# An antibody Fv against Plasmodium replication factor A protein 3

A phenylalanine ends the target chain, capping a short tail beside a leucine-rich helix. The target is replication factor A protein 3 from Plasmodium, possibly a single domain of it, and the binder is an antibody Fv. All structures and binding effects described here are computed, not measured.

Target: MEQFIAPRVNKKYLNKFYNKNVRIVGKVLKKEGGELTLQTCDNEEIKCFLSESQGEDKLDQYVEVLGKVNEDDTLSDIVYVQNGGNSLNLNEINNLINLTFLEEFGEIF

Starting design: VH: QVQLQESGPGLVKPSQTLSLTCTVSGGSISSIGYGWSWIRQPPGKGLEWIGVIAYGGETYYSPSLKSRVSISWDTSKNQFSLKLSSVTPADTAVYYCARRYFGPYGFGLGYWGQGTMVTVSS VL: QSALTQPPSVSGTPGQSVTISCAGANNFFLVNDPVSWYQQLPGTAPKLMIYKNSERPSGIPDRFSGSKSGNTASLTISGLQAEDEADYYCASLTLSIHIVFGTGTKLTVL

Here is the predicted structure of the unmutated complex.
């Protein structure tokens, strides 16, 4: 059973997750077969290396990718690429992601 | 214990601005890691998220309401407010305020106000 | 249409178990994000019953349990009591990290 509880991150926090799974929301800049290039929510670029079958999928303008972070700041071992439609506000999502990376969190309830 | 209570007029005329305030007690509205949300429920229907003001003061709104909604806070009074402009009878609902957790792996609306009914009618 | 679909109603008898489902609009909607569940007793505000798919806040009895498998989350109420008669809503996050509620389920205790 696979758990999809990996944190949403932007490029700024990627180095905290080398060799770990993360979720990246981004705008599709380029897709060449198995190589997907995204604009991250903090306006950087990352490459995601897809499987052959994933490379055949039709993508919306915005996607979420769950995969393992490589030490060169790329993603591989992609678990999924999920379509996110054509109208996400990346700056708003970036601000929300940054809110989740605080030193302390209070009681949920 | 954190407690929330909505206040504001129960009747608003069409085309006017609906204005509600939520008073927070038992905790600071500026507490890091939380946000303060408005949710509404038309009679006999489901819950609809309106928006949130997060710690630090940034606001986020449902796309369907974004053009008409404004959420703000007054940290000195420990209150946050909803303004919804150009109302119609379709905006008739019970309005709730609630606290949202912003942690990395979870979310939840753990504390809710009692709700206040707002009727939009001539 | 809501992104999170629930059955409009379910029913059970005292002492039995009932399960309320919450299904995402696409195959991956709920796989990505945690689900929370809310109970709304008649005439009252919603109350958080389950968060993070299966966690109970303090004070919530363990006869309320949550699970998620694939694109479907479930709330199970065992040892059903008359006081459990309420509306139940699931909620999760969009890719914009906005909250979305399910369509709601009316539980009737017969």
């Amino acid at each position: 059973m696979e758990q999809f509880i990996a944190p949403r991150v932007n490029k700024k926090y990627l180095n905290k997750f080398y060799n770990k799974n993360v979720r990246i929301v981004g705008k599709v800049l380029k897709k060449e077969g198995g190589e997907l290039t995204l604009q991250t929510c903090d306006n950087e670029e990352i490459k995601c290396f897809l499987s052959e079958s994933q490379g055949e999928d039709k993508l919306d303008q915005y996607v979420e990718v769950l995969g393992k972070v490589n030490e060169d700041d790329t993603l591989s071992d992609i678990v999924y690429v999920q379509n996110g439609g054509n109208s996400l506000n990346l700056n708003e999502i970036n601000n929300l992601i940054n809110l989740t990376f605080l030193e302390e969190f209070g009681e949920i309830f | 214990q954190v407690q929330l209570q909505e206040s504001g007029p129960g009747l608003v005329k069409p085309s006017q601005t609906l204005s509600l305030t939520c008073t927070v007690s038992g905790g600071s509205i500026s507490s890091i890691g939380y946000g303060w949300s408005w949710i509404r429920q038309p009679p006999g229907k489901g819950l609809e998220w309106i928006g949130v003001i997060a710690y630090g003061g940034e606001t986020y709104y449902s796309p369907s309401l974004k053009s008409r909604v404004s959420i703000s806070w007054d940290t000195s009074k420990n209150q946050f407010s909803l303004k919804l402009s150009s109302v119609t009878p379709a905006d008739t609902a019970v309005y709730y305020c609630a606290r949202r957790y912003f942690g990395p792996y979870g979310f939840g609306l753990g504390y809710w106000g009692q709700g206040t009914m707002v009727t939009v009618s001539s | 249409q809501s992104a999170l679909t629930q059955p409009p109603s379910v029913s059970g008898t005292p002492g039995q178990s009932v399960t309320i489902s919450c299904a995402g609009a696409n195959n991956f909607f709920l796989v990505n994000d945690p689900v929370s569940w809310y109970q709304q007793l008649p005439g009252t505000a919603p109350k958080l019953m389950i968060y993070k798919n299966s966690e109970r806040p303090s004070g919530i009895p363990d006869r309320f349990s949550g699970s998620k498998s694939g694109n479907t989350a479930s709330l199970t109420i065992s040892g059903l009591q008359a006081e459990d008669e309420a509306d139940y809503y699931c909620a999760s996050l969009t890719l914009s990290i906005h909250i979305v509620f399910g369509t709601g389920t009316k539980l009737t205790v017969l």

Binder residues are labelled VH or VL, and unlabelled residues belong to the target. Numbering is sequential along each chain. Each step modifies the current lead, initially the starting design, and is compared with it.

## Step 1

The mutant has leucine in place of both VH Pro104 and VL Asn32, and glutamine in place of VL His98; predicted binding is preserved, and the lead stands.

VH Leu104 keeps Thr100 and exchanges Phe105 for Pro7 and Phe101. VL Leu32 retains the backbone hydrogen bond to Arg23 and packs against Arg23 and Tyr80, but cannot make the asparagine's bonds to Glu64, Tyr80 and Gln82. VL Gln98 loses the bond to Glu92. New packing may offset the polar losses.

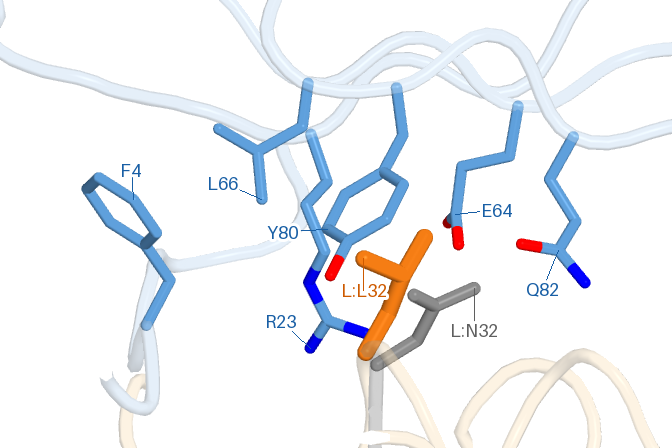
Leucine (orange) in place of VL Asn32 (gray), with target Arg23, Glu64, Tyr80 and Gln82 (blue). Dashes in these pictures mark polar contacts in a single prediction; the text counts only contacts that most of the models share.

## Step 2

Isoleucine in place of VH Tyr101, glutamine in place of VL Asn26 and tyrosine in place of VL His98: no appreciable change in predicted binding, so none is kept.

VH Ile101 gives up the ring's contact with Ile108. VL Tyr98 hydrogen-bonds to Glu92 as histidine does, and VL Gln26 newly grazes Gln82. The pose shifts, parting VL Leu48 and VL Tyr51 from the tail. The contacts do not explain why this costs so little.

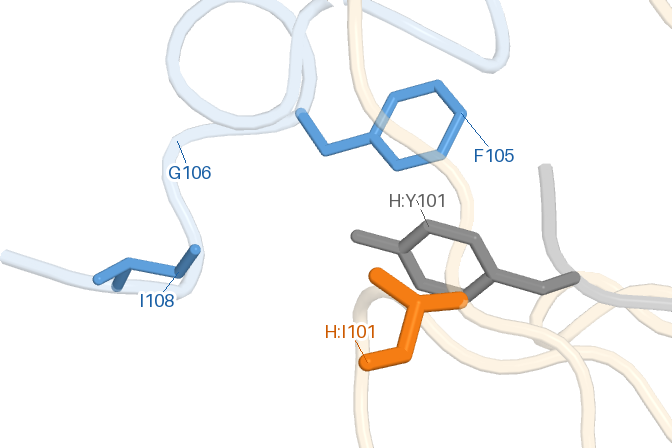
Isoleucine in place of VH Tyr101, with target Phe105, Gly106 and Ile108.

## Step 3

In the model, glutamine in place of VH Tyr101, valine in place of VL Ile97 and arginine in place of VL His98 together appear neutral. The lead is unchanged.

VH Gln101 also loses Ile108, while the smaller VL Val97 still reaches Leu96. VL Arg98 turns the hydrogen bond with Glu92 into a salt bridge. That pairing may be worth little, or the other changes may mask it.

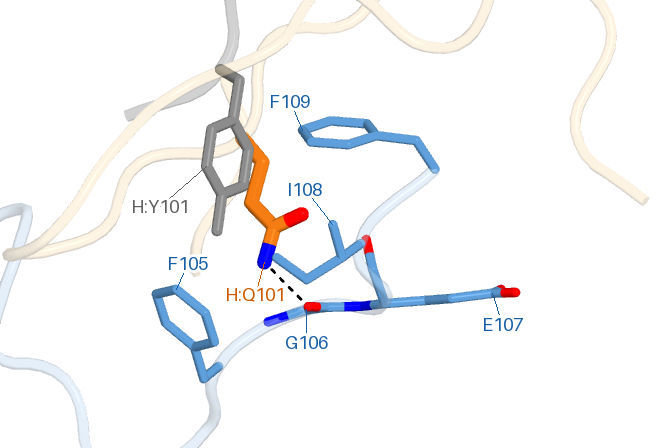
Glutamine in place of VH Tyr101, with target Glu107, Ile108 and Phe109.

## Step 4

The mutant with phenylalanine in place of VH Tyr55, leucine in place of VH Pro104 and serine in place of VL Phe29 is predicted to be about level with the lead, and is set aside.

Lacking the hydroxyl, VH Phe55 loses the bond to the Leu99 backbone but still lies against Leu99 and Leu102. VH Leu104 trades Thr100 and Phe105 for Pro7 and Phe101. VL Ser29 brushes Gln82, which VL Phe28 releases.

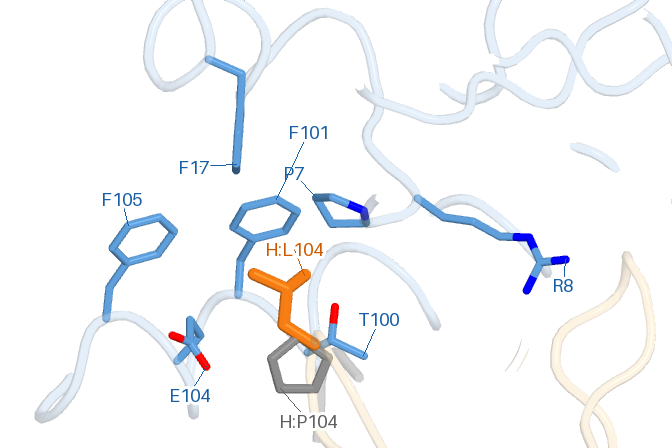
Leucine in place of VH Pro104, with target Pro7, Thr100, Phe101 and Phe105.

## Step 5

Taken as a set, isoleucine in place of VH Glu58 and leucine in place of both VH Phe102 and VL Asn32 appear binding-neutral in the prediction. None is carried forward.

Where glutamate only grazes Asn95, VH Ile58 packs against Leu99. VH Leu102, however, scarcely reaches Leu96 and Leu99, which the larger ring covers. VL Leu32 again swaps side-chain hydrogen bonds for packing, now including Glu64 and Leu66. Gains and losses may cancel.

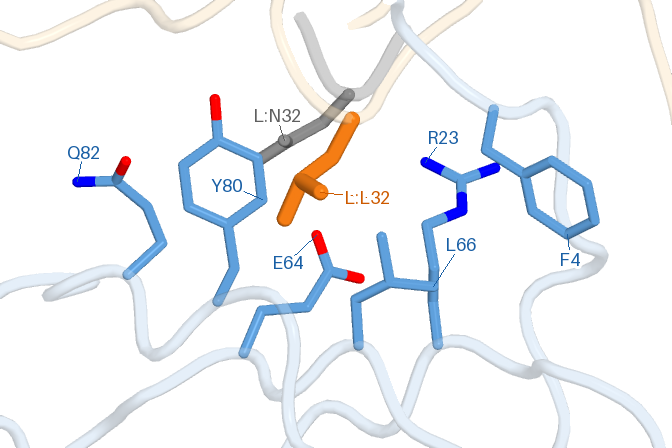
Leucine in place of VL Asn32, with target Arg23, Glu64, Leu66 and Tyr80.

## Step 6

The mutant has threonine in place of VH Tyr55; predicted binding is enhanced, and it becomes the current lead.

Threonine keeps Leu102 but loses both the packing and the hydrogen bond at Leu99. The gains lie elsewhere: VH Arg99 forms a salt bridge with Glu107 and a hydrogen bond to the Phe109 backbone, and VH Tyr111 bonds to Glu107. VL Asn32 loses its bonds to Glu64 and Tyr80. Since phenylalanine brings no such gains in step 4, removing the ring's bulk plausibly lets VH settle against the tail.

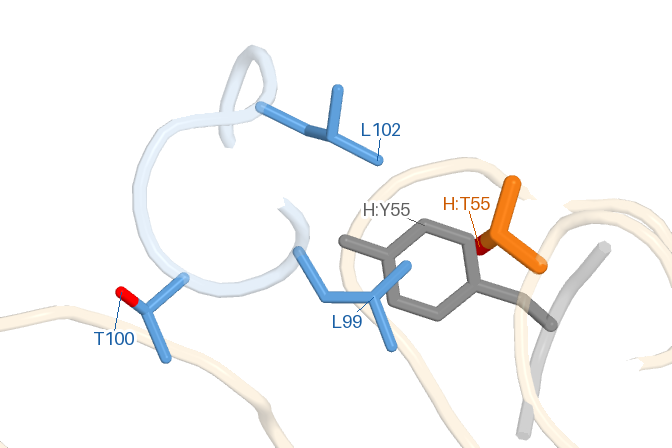
Threonine in place of VH Tyr55, with target Leu99, Thr100 and Leu102.

## Step 7

Leucine in place of VH Tyr34, valine in place of VH Arg99 and threonine in place of VL Asn26: a far worse predicted binder, which is discarded.

VH Tyr34 packs against Phe105 and bonds to the Glu107 backbone, whereas leucine reaches only Ile108. VH Val99 grazes Ile108 and cannot replace arginine's links to Glu107 and Phe109. VL Thr26 loses a backbone bond to Gln82. The pose shifts, and VH Tyr111 also releases Glu107. Stripping the tail of polar partners is the likely cause, though no single change is isolated.

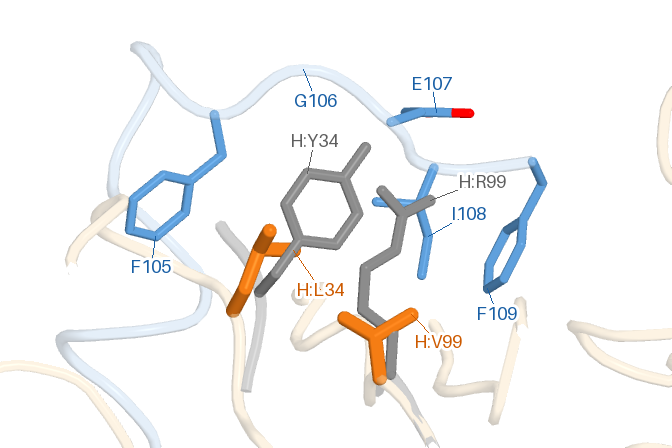
Leucine in place of VH Tyr34 and valine in place of VH Arg99, with target Phe105, Glu107, Ile108 and Phe109.

## Step 8

By the calculation, leucine in place of VH Pro104 appears to compromise binding. The lead keeps proline.

Leucine adds Pro7 to proline's contacts with Thr100 and Phe101, but VH Tyr60 leaves Leu99, and VL Asn32 stops packing against Arg23 and Leu66. Proline's rigidity may help position CDR-H3, a modest benefit that companion changes could hide in steps 1 and 4.

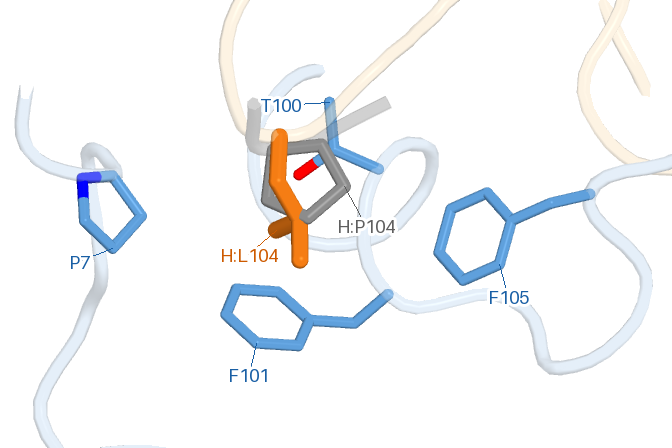
Leucine in place of VH Pro104, with target Pro7, Thr100 and Phe101.

## Step 9

The mutant with tyrosine in place of VL Pro34 looks like a large predicted setback and is dropped.

Proline only brushes Ile5, and the mutant yields no reliable model of the complex. A bulky, less constrained residue might distort CDR-L1 next to VL Asp33, which pairs with Arg8 and Arg23, but no contacts are available to confirm this.

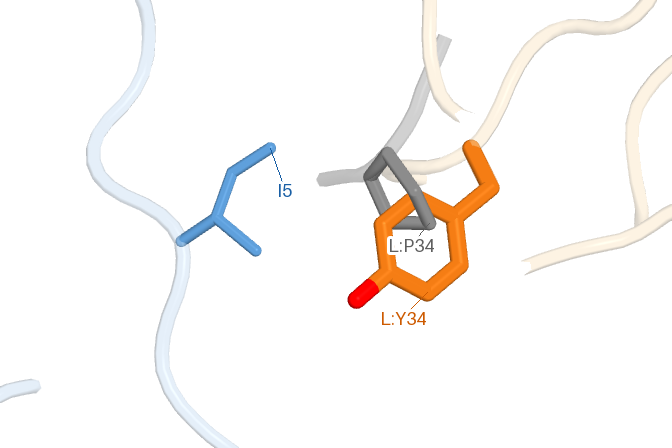
Tyrosine in place of VL Pro34, with target Ile5.

## Step 10

Taken on its own, histidine in place of VH Tyr101 is predicted to be roughly binding-neutral, and the lead stands.

Histidine preserves the packing against Ile108 and Phe109, and adds packing and a hydrogen bond at Glu107, the bond going to its backbone. VH Tyr111 meanwhile loses Glu107, so one partner seems to replace another. With steps 2 and 3, this suggests a tolerant position.

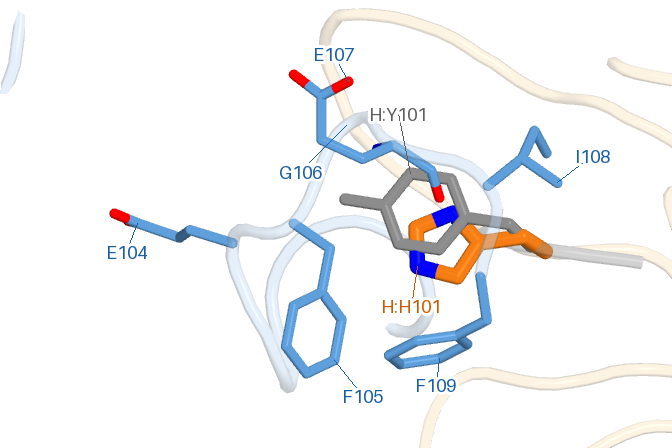
Histidine in place of VH Tyr101, with target Glu107, Ile108 and Phe109.

## Step 11

The mutant has tryptophan in place of VL Glu55; predicted binding is diminished, and glutamate is retained.

Glutamate has no stable target contact, and tryptophan merely skims Glu2. VL Asn32 gains a bond to Gln82 and VL Leu95 reaches Leu88, but VH Tyr60 loses Leu96 and Leu99. Weaker coverage of the helix may account for the result, although the link to this change is unclear.

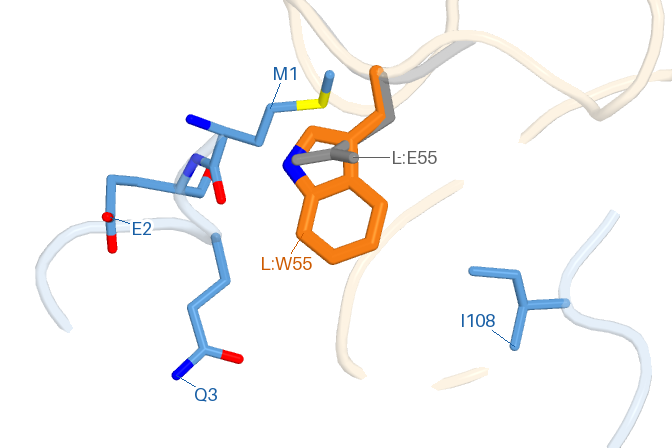
Tryptophan in place of VL Glu55, with the previous binder laid onto the new pose and target Met1, Glu2 and Gln3 drawn.

## Step 12

Tyrosine in place of VL Asp33: a much worse binder by prediction, and not adopted.

Aspartate forms salt bridges with Arg8 and Arg23. With tyrosine, the complex cannot be modelled with confidence. A large neutral ring presumably leaves the arginines without a countercharge and may also crowd them.

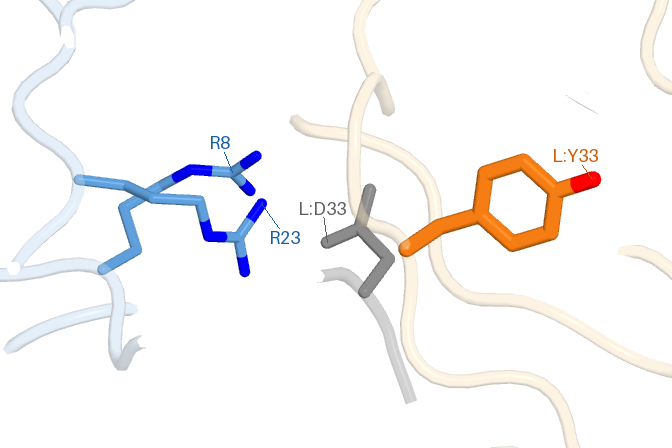
Tyrosine in place of VL Asp33, with target Arg8 and Arg23.

## Step 13

In the model, isoleucine in place of VH Ala54, leucine in place of VH Pro104 and glutamine in place of VL Phe29 together appear to boost binding. All pass into the current lead.

Alanine hardly reaches Leu99, whereas VH Ile54 packs against both Leu96 and Leu99. VH Phe102 also gains Leu99, while VH Tyr60 leaves it and bonds to Asn95. VH Leu104 exchanges Thr100 for Pro7, and VL Gln29 loses a glancing contact with Gln82. Because VH Leu104 alone is unfavorable in step 8, fuller packing on the helix is a plausible, though unproven, source of the gain.

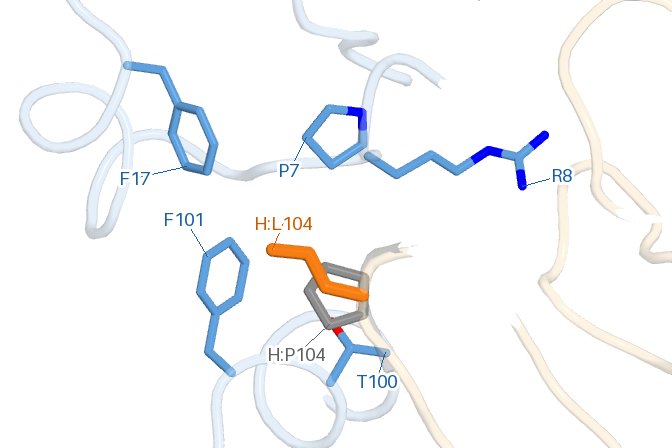
Leucine in place of VH Pro104, with target Pro7, Thr100 and Phe101.

## Step 14

The mutant with proline in place of VH Leu104, glutamine in place of VL His98 and leucine in place of VL Ile99 looks like a predicted improvement and becomes the current lead.

The restored proline keeps Phe101 and trades Pro7 back for Thr100. VL His98 no longer bonds to Glu92 in the preceding lead, and its replacement just grazes Leu96. Neither residue at VL position 99 holds a target contact. VH Tyr111 moves from Phe109 to Glu107, VL Ser96 gains Ile93, and VH Ile54 loses Leu96. The result agrees with step 8, but proline's share cannot be separated.

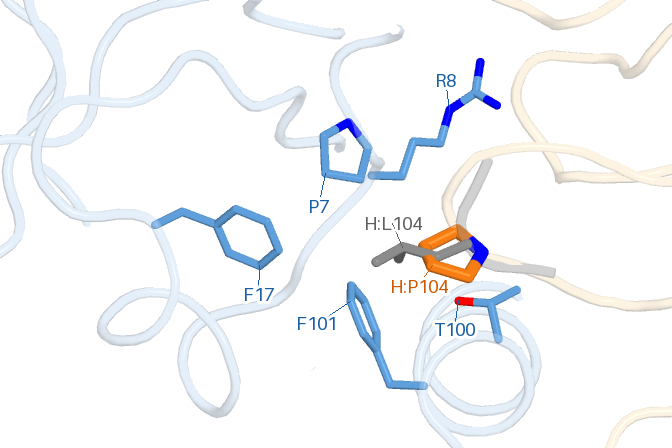
Proline in place of VH Leu104, with target Pro7, Thr100 and Phe101.

## The resulting design

The step 14 design is the best overall, with a confidently modelled interface and far better predicted binding than the start. Its net changes are VH Ile54, VH Thr55, VL Gln29, VL Gln98 and VL Leu99.

Sequence: VH: QVQLQESGPGLVKPSQTLSLTCTVSGGSISSIGYGWSWIRQPPGKGLEWIGVIITGGETYYSPSLKSRVSISWDTSKNQFSLKLSSVTPADTAVYYCARRYFGPYGFGLGYWGQGTMVTVSS VL: QSALTQPPSVSGTPGQSVTISCAGANNFQLVNDPVSWYQQLPGTAPKLMIYKNSERPSGIPDRFSGSKSGNTASLTISGLQAEDEADYYCASLTLSIQLVFGTGTKLTVL

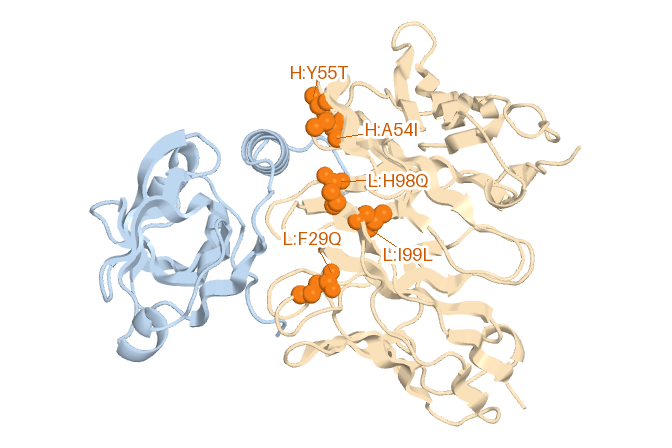
The final complex, with the target in pale blue, the binder in pale orange and side chains that differ from the start as orange spheres.

## What the target asks of a binder

The predictions favor an acidic side chain at VL 33, facing Arg8 and Arg23, with proline beside it at VL 34. At the tail, they favor polar partners for Glu107, supplied by VH Arg99, VH Tyr34 and VH Tyr111. Ile108 and Phe109 lie against the hydrophobic VL Leu48, VL Tyr51 and VL Pro57, along with the more replaceable VH Tyr101.

On the helix, the favored designs cover Leu96 and Leu99 with nonpolar side chains, including VH Ile54, VH Tyr60, VH Phe102 and VL Ile97. They have a small residue at VH 55 and proline at VH 104, against Thr100 and Phe101. Polar contacts from VL 32 to Glu64, Tyr80 and Gln82, and from VL 98 to Glu92, appear dispensable.

The predictions disfavor tyrosine at VL 33 or VL 34, tryptophan at VL 55, and replacing VH Tyr34 and VH Arg99 together with aliphatic residues.